The target is a bacterial 5-carboxymethyl-2-hydroxymuconate delta-isomerase.

Target sequence: MPHFVIDCSENILEHYSEAYILEQIHVLANSSGLFNEKDIKVRMNPFSTYLVANQREDFIHIFSHIMQGRTTEQKAALSRLVVTRLIELLPSFSHITMNVAEFEKATYCNRNTM

Starting binder, a nanobody, numbered straight along the chain: DVQLVESGGGLVQAGGSLGLSCAASGTINRYSIVGWYRQAPGKQREMVATSLSGGRTYYADSAKGRFTISRDNAKNTVYLQMNSLKPEDTAVYYCNYFEVSGGLIPSSYWGQGTQVTVSS

In silico complex, binder last:
Amino acid sequence: MPHFVIDCSENILEHYSEAYILEQIHVLANSSGLFNEKDIKVRMNPFSTYLVANQREDFIHIFSHIMQGRTTEQKAALSRLVVTRLIELLPSFSHITMNVAEFEKATYCNRNTM
Amino acid sequence: DVQLVESGGGLVQAGGSLGLSCAASGTINRYSIVGWYRQAPGKQREMVATSLSGGRTYYADSAKGRFTISRDNAKNTVYLQMNSLKPEDTAVYYCNYFEVSGGLIPSSYWGQGTQVTVSS
């Protein structure tokens, strides 16, 4: 059920393949111990047109949505884990960010709970 | 803390081969990300090869088909076999160990580097 959506400037692909970036996020999420690996979903949107502070500056942002029930400390540690690794991989990117939002369990539906 | 020591660098002719190794002072966790990176003068450090604890590997386009990363968890060692070397492969090669311990505390370790020089 956790979803990780990668929005970024497309020039990241000059340094890494899409597959590499997707797998890095998957492995980091799995290593966190917060999820069953089979539930992790990762996808990527490289943008060709974008502005950051009204300039064409390189960026990456990870939108994450996870099931409610984790503590604030666990969620903060997840974003720190991912951002820490991305800083090492992308030393020239000054805009590296991630948020952690929650699904409300009572309103979440999937095929298996039908 | 984990200490990493690279070895196996040196001078080699174009078309030649070198094997790099990186010995770790601690146990390599099966969930660890291990990899080889390189930095040529005046350039940013770039990924060469990455090995995940589940056995999946990734290579930079410049390395595909020529380089092979492997790991021996019993010896706490990661290797990079480099074949068909080109002058463009000249760089300092670093190993990296990225670990997530319980409680989501990331740790990243880098070796001191080993010089690889490929003459034409």

Every structure and every outcome below is computed, by predicting the complex and scoring its interface; none is measured.

Does serine 108 to lysine, in CDR3 of the binder, confer improved recognition of the target?

Result: No; predicted recognition is essentially unaffected, and the starting design remains the best design so far. Ser108 hydrogen-bonds to the target's Glu88. Lys108 gives up that bond but rests against the same glutamate. Its positive charge suits an acidic neighbour, which may be why the exchange comes out even.

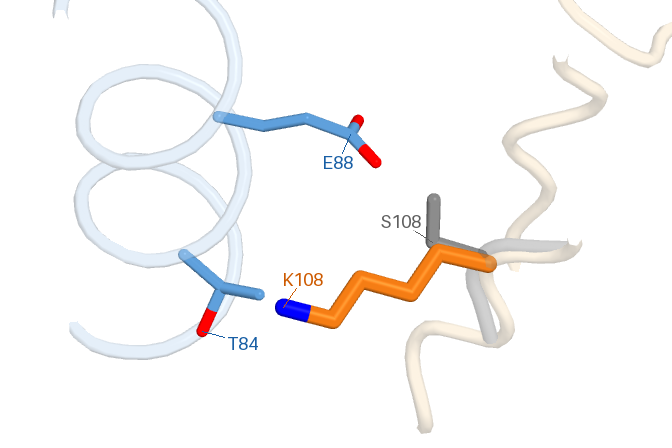
Serine 108 to lysine, with the old side chain in gray, the new one in orange, and the target's Thr84 and Glu88 in blue. Only one of the repeated predictions is pictured each time, with dashes for its possible hydrogen bonds; the text counts only contacts that most of the models share.

For the tyrosine 58 to lysine variant, a CDR2 substitution, indicate the direction of any change in binding to the target.

Result: Sharply downward: binding is predicted to deteriorate by a large margin, and the substitution is dropped. Tyr58 lies against the target's Ala19, Tyr20 and Glu23, and also hydrogen-bonds to Glu23. With Lys58 the model settles on no reliable placement, so no new contacts can be read. Lysine could attract Glu23, but it has no aromatic ring to cover the neighbouring residues, and that loss probably matters more.

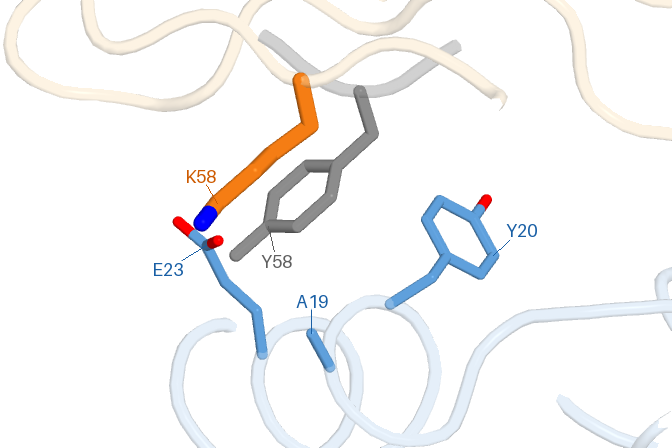
Tyrosine 58 to lysine, shown with the target's Ala19, Tyr20 and Glu23.

What consequence does tyrosine 58 to arginine have for the binding of the binder to the target?

Result: Binding is predicted to become weaker, a plain loss though not as severe as with lysine, and Tyr58 stays. The contacts at stake are the same: Ala19, Tyr20 and Glu23 on the target. Again the predicted pose is too uncertain to show what replaces them. Two positively charged side chains have now failed beside an acidic residue, which suggests that charge alone does not substitute for the tyrosine ring.

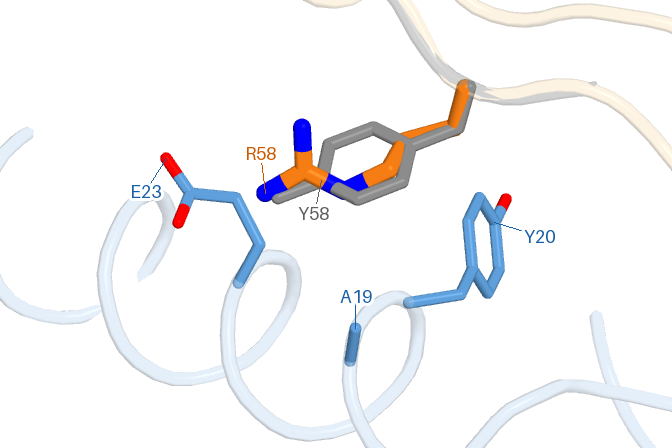
Tyrosine 58 to arginine, with the variant laid onto the earlier design's pose, beside the target's Ala19, Tyr20 and Glu23.

True or false: the leucine 52 to lysine variant, changed in CDR2, would outperform the best design so far in binding the target.

Result: False; it is predicted to underperform badly, and Leu52 is kept. This leucine sits against the target's Glu23 and Val27. The lysine variant yields no dependable pose, so its own contacts remain unknown. A likely reason for the drop is that a charged side chain is a poor partner for nonpolar Val27, even with Glu23 nearby.

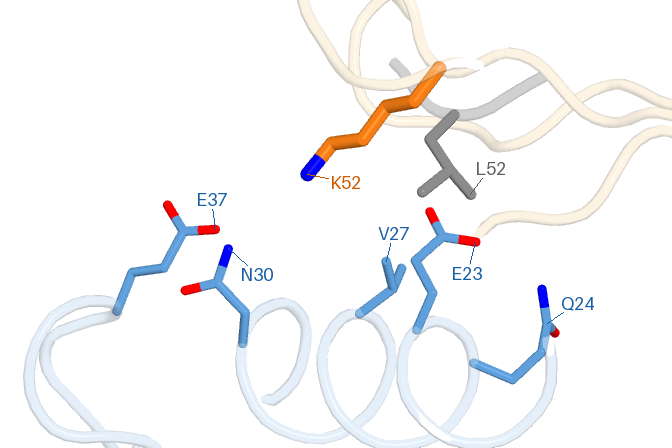
Leucine 52 to lysine, shown with the target's Glu23, Gln24, Val27, Asn30 and Glu37.

Is threonine 57 to leucine, also in CDR2, deleterious to binding of the target?

Result: No; it is predicted to be advantageous, by a clear margin, and the variant carrying Leu57 becomes the best design so far. The contacts do not explain why. Neither Thr57 nor Leu57 holds a steady contact with the target, so any benefit must be indirect, and its route is not visible here.

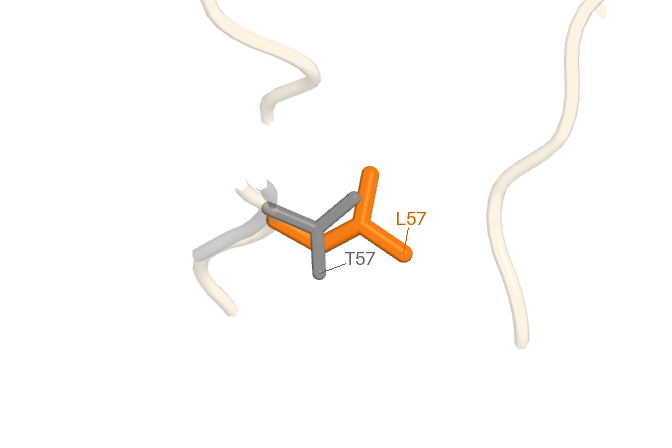
Threonine 57 to leucine, where no target residue is close enough to be drawn.

Give me a call on serine 108 to glycine: keep, cut, or indifferent?

Result: Cut; binding is predicted to worsen, and the design with Leu57 and Ser108 stands. Glycine has no side chain with which to hydrogen-bond to the target's Glu88, and only grazes it. The whole pose also shifts. The binder's Arg56 trades its salt bridge with the target's Glu23 for one with Glu37, Met47 leaves Tyr16, and Thr50 leaves Tyr20, while Tyr37 now reaches Tyr20. Losing the Glu88 bond may contribute, but the shift makes it hard to separate causes.

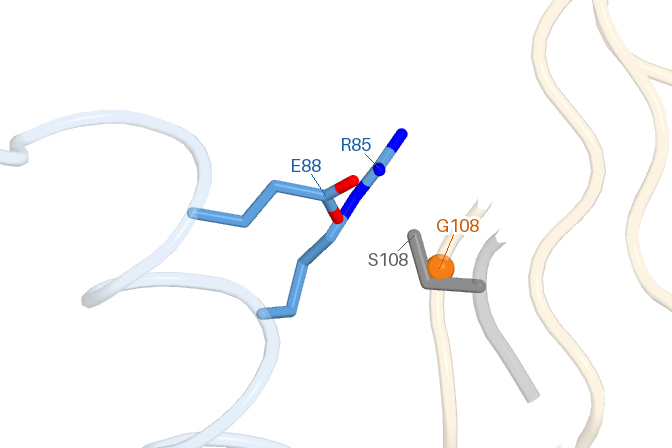
Serine 108 to glycine, shown with the target's Arg85 and Glu88.

Does glutamate 99 to histidine, in CDR3, confer improved recognition of the target?

Result: No; predicted recognition is about the same, and the best design so far is unchanged. Neither Glu99 nor His99 makes a steady contact with the target. The flat outcome fits a side chain that takes no direct part in the interface.

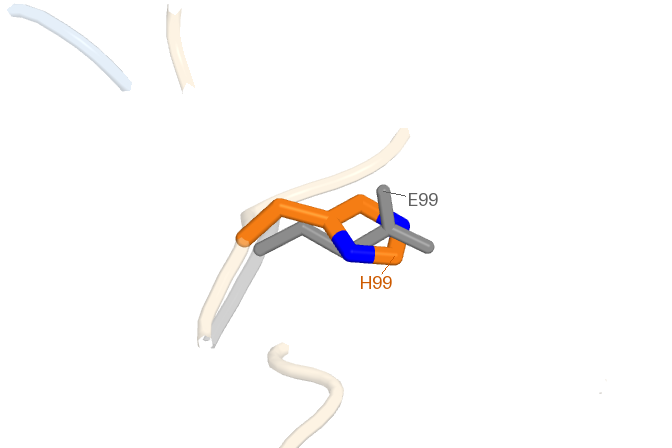
Glutamate 99 to histidine, where no target residue is close enough to be drawn.

For the phenylalanine 98 to isoleucine variant, changed in CDR3, indicate the direction of any change in binding to the target.

Result: Steeply downward: binding is predicted to deteriorate greatly, and Phe98 is retained. Phe98 nestles among the target's Leu28, Leu81 and Arg85. No trustworthy pose emerges for Ile98. Isoleucine is also nonpolar, so greasiness by itself seems insufficient; the aromatic ring is probably what this spot misses.

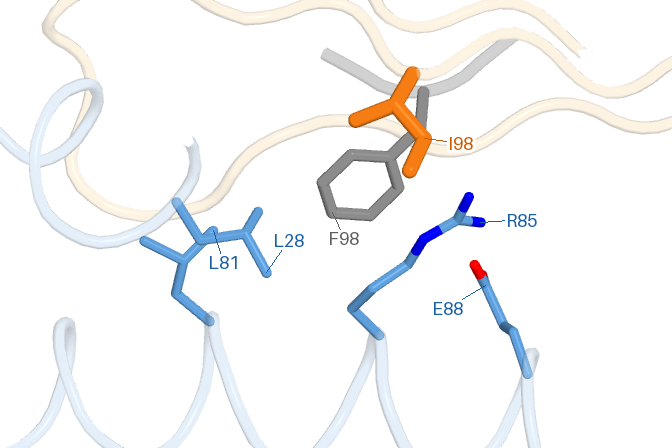
Phenylalanine 98 to isoleucine, shown with the target's Leu28, Leu81, Arg85 and Glu88.

What consequence does serine 53 to aspartate, in CDR2, have for the binding of the binder to the target?

Result: Binding is predicted to become weaker, and Ser53 stays. Ser53 only brushes the target's Val27, and Asp53 has no steady contact at all. Elsewhere, the binder's Met47 gains contact with the target's Tyr20, while Tyr58 loses a hydrogen bond to the backbone of Ala19. A negative charge gains little beside nonpolar Val27, which may be part of the cost.

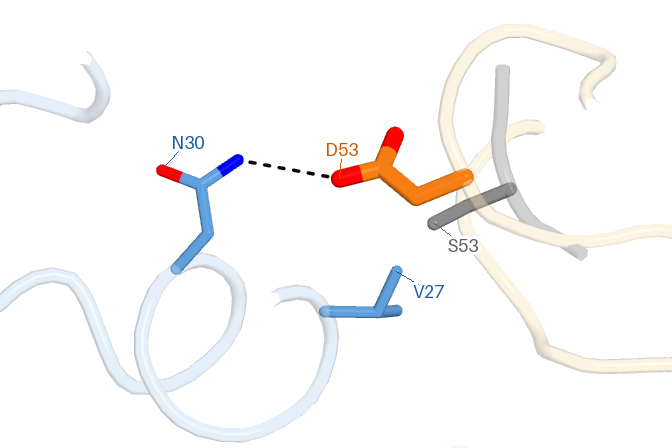
Serine 53 to aspartate, shown with the target's Val27 and Asn30.

True or false: the asparagine 96 to valine variant, altered in CDR3, would outperform the best design so far in binding the target.

Result: False; it is predicted to fall far behind, and Asn96 is kept. Asn96 hydrogen-bonds to the target's Arg85. Valine's hydrocarbon side chain cannot do so, which plausibly leaves a charged residue without a partner. The variant's pose is too unsure to reveal any compensating contact.

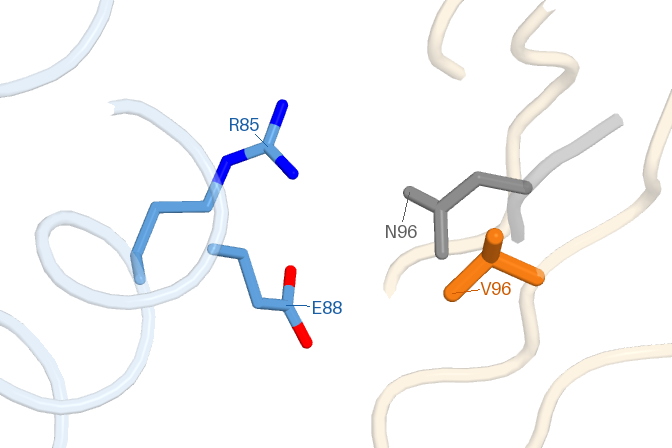
Asparagine 96 to valine, shown with the target's Arg85 and Glu88.

Is serine 108 to methionine deleterious to binding of the target?

Result: Yes, strongly deleterious by prediction, so Ser108 remains. The bond to the target's Glu88 is again at stake, and the model finds no firm placement for the methionine variant. A nonpolar side chain is a poor match for a charged carboxylate. That reading agrees with the other variants here: lysine, which can engage Glu88, holds level, whereas glycine loses ground.

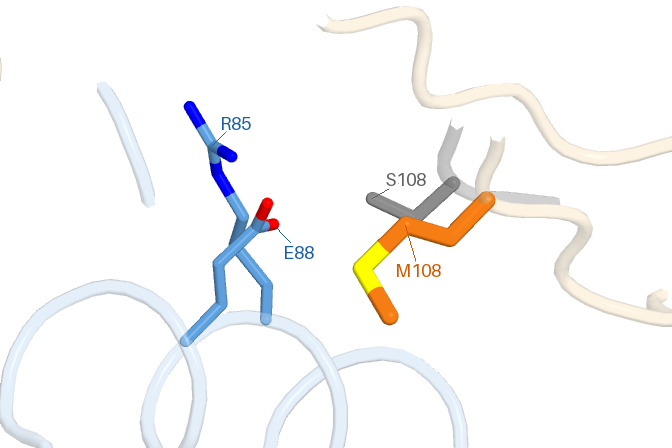
Serine 108 to methionine, shown with the target's Arg85 and Glu88.

Give me a call on leucine 104 to glycine, in CDR3: keep, cut, or indifferent?

Result: Keep; binding is predicted to improve by a large margin, and the design with Leu57 and Gly104 becomes the best design so far. Leu104 sits against the target's Ser32 and Ala77. Gly104 merely skims those two and Leu81, while the binder's Leu52 gains contact with the target's Gln24. Direct contact at position 104 therefore shrinks as the prediction improves. Perhaps the leucine is too bulky for this spot, though the contacts do not prove it.

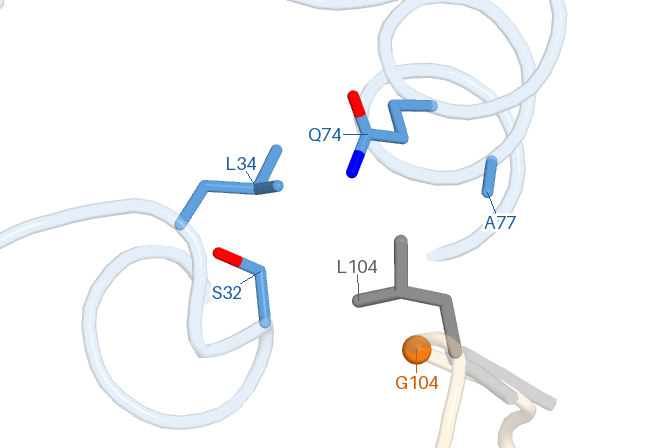
Leucine 104 to glycine, shown with the target's Ser32, Leu34, Gln74 and Ala77.

Does phenylalanine 98 to tyrosine confer improved recognition of the target?

Result: No; predicted recognition worsens greatly, and Phe98 stays. Tyr98 still touches the target's Leu28 and Arg85, but it exchanges its packing on Leu81 for a hydrogen bond to that residue's backbone. Met47 gains Tyr20, and Leu52 loses Gln24. The ring survives, so the added polar hydroxyl is the likelier problem in a largely nonpolar setting.

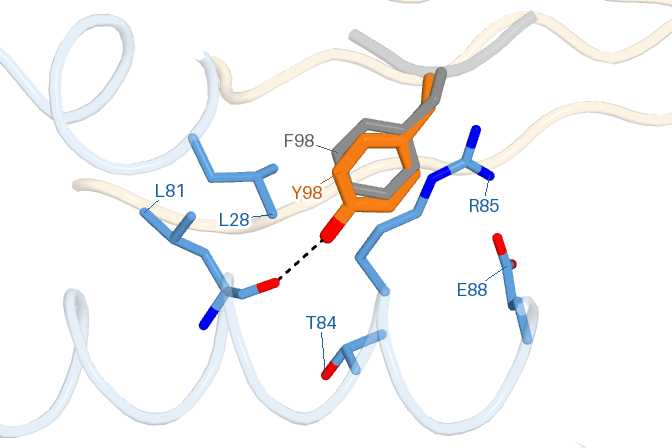
Phenylalanine 98 to tyrosine, shown with the target's Leu28, Leu81, Thr84, Arg85 and Glu88.

For the valine 100 to leucine variant, another CDR3 substitution, indicate the direction of any change in binding to the target.

Result: Far downward: binding is predicted to deteriorate markedly, and Val100 is kept. Val100 touches the target's Ser31 and Leu81; Leu100 keeps only Ser31. The binder's Gly103 gains a backbone-to-backbone hydrogen bond with Ser32, but Leu52 loses Gln24. Both side chains are nonpolar, so the larger size of leucine is the likely difficulty.

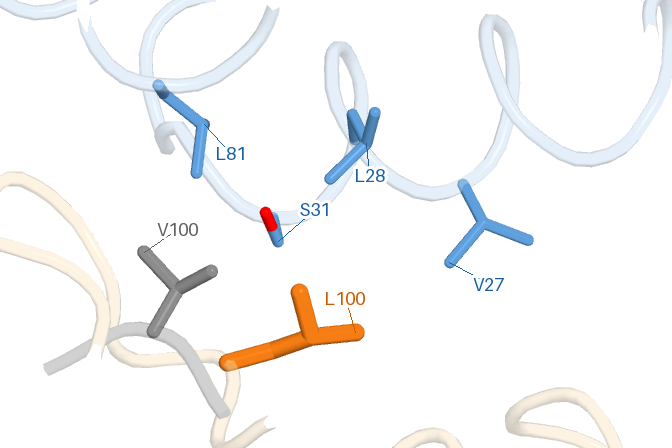
Valine 100 to leucine, shown with the target's Val27, Leu28, Ser31 and Leu81.

What consequence does proline 106 to leucine, in CDR3, have for the binding of the binder to the target?

Result: Binding is predicted to become much weaker, and Pro106 stays. Its contacts do not explain this: proline and leucine both rest on the target's Leu81 and Thr84. Elsewhere, Thr50 gains a hydrogen bond to Tyr20 and Leu52 loses Gln24. Proline stiffens the chain, so a more flexible loop is one possible cause.

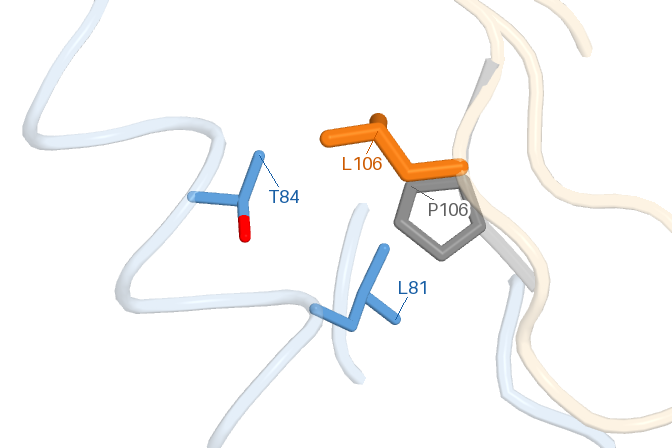
Proline 106 to leucine, shown with the target's Leu81 and Thr84.

True or false: the phenylalanine 98 to tryptophan variant would outperform the best design so far in binding the target.

Result: False; it is predicted to underperform by a wide margin, and Phe98 remains. The side chain at stake meets Leu28, Leu81 and Arg85 of the target, and the tryptophan variant gives no pose worth reading. Tryptophan is aromatic but larger, so excess size is a reasonable suspect.

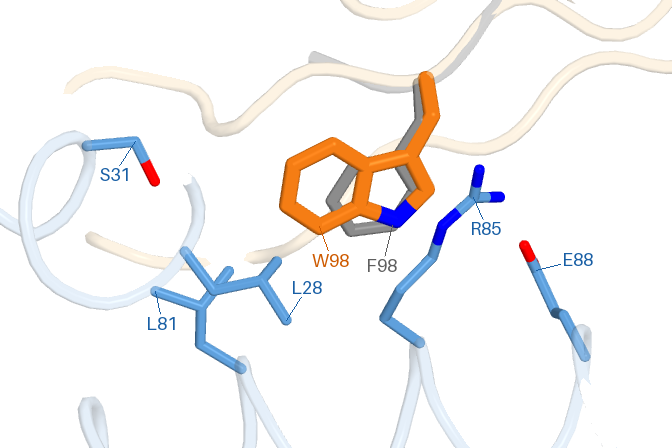
Phenylalanine 98 to tryptophan, shown with the target's Leu28, Ser31, Leu81, Arg85 and Glu88.

The overall best design carries two substitutions, threonine 57 to leucine and leucine 104 to glycine, and is predicted to bind far better than the start: DVQLVESGGGLVQAGGSLGLSCAASGTINRYSIVGWYRQAPGKQREMVATSLSGGRLYYADSAKGRFTISRDNAKNTVYLQMNSLKPEDTAVYYCNYFEVSGGGIPSSYWGQGTQVTVSS

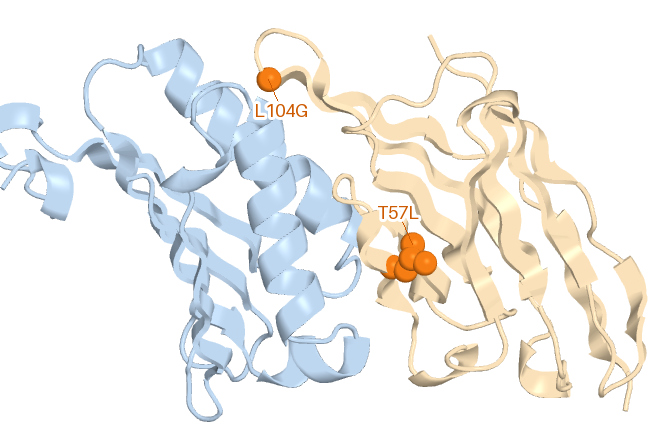
The whole final complex, with the target in pale blue, the binder in pale orange, and the side chains that differ from the start as orange spheres.

What does this target want from a binder? In CDR3, the predictions favor phenylalanine at 98, against Leu28, Leu81 and Arg85: isoleucine, tyrosine and tryptophan all fall far behind, so an aromatic, nonpolar side chain of moderate size looks best. Beside it they favor compact valine at 100 and proline at 106, each over leucine. Asparagine at 96 answers Arg85, where valine fails. Position 108 needs a side chain able to engage Glu88; serine and lysine come out level, while glycine and methionine lose.

In CDR2, they favor tyrosine at 58, over Ala19, Tyr20 and Glu23, and nonpolar leucine at 52, near Glu23 and Val27. Placing a positive charge at either position because Glu23 is close is best avoided. In the final model, Arg56 already forms a salt bridge with that glutamate, though no substitution tests it. Serine is favored over aspartate at 53.

The two gains warn against counting contacts: glycine at 104 touches less than leucine did, and leucine at 57 touches nothing steadily. Both are favored, but the reasons remain uncertain.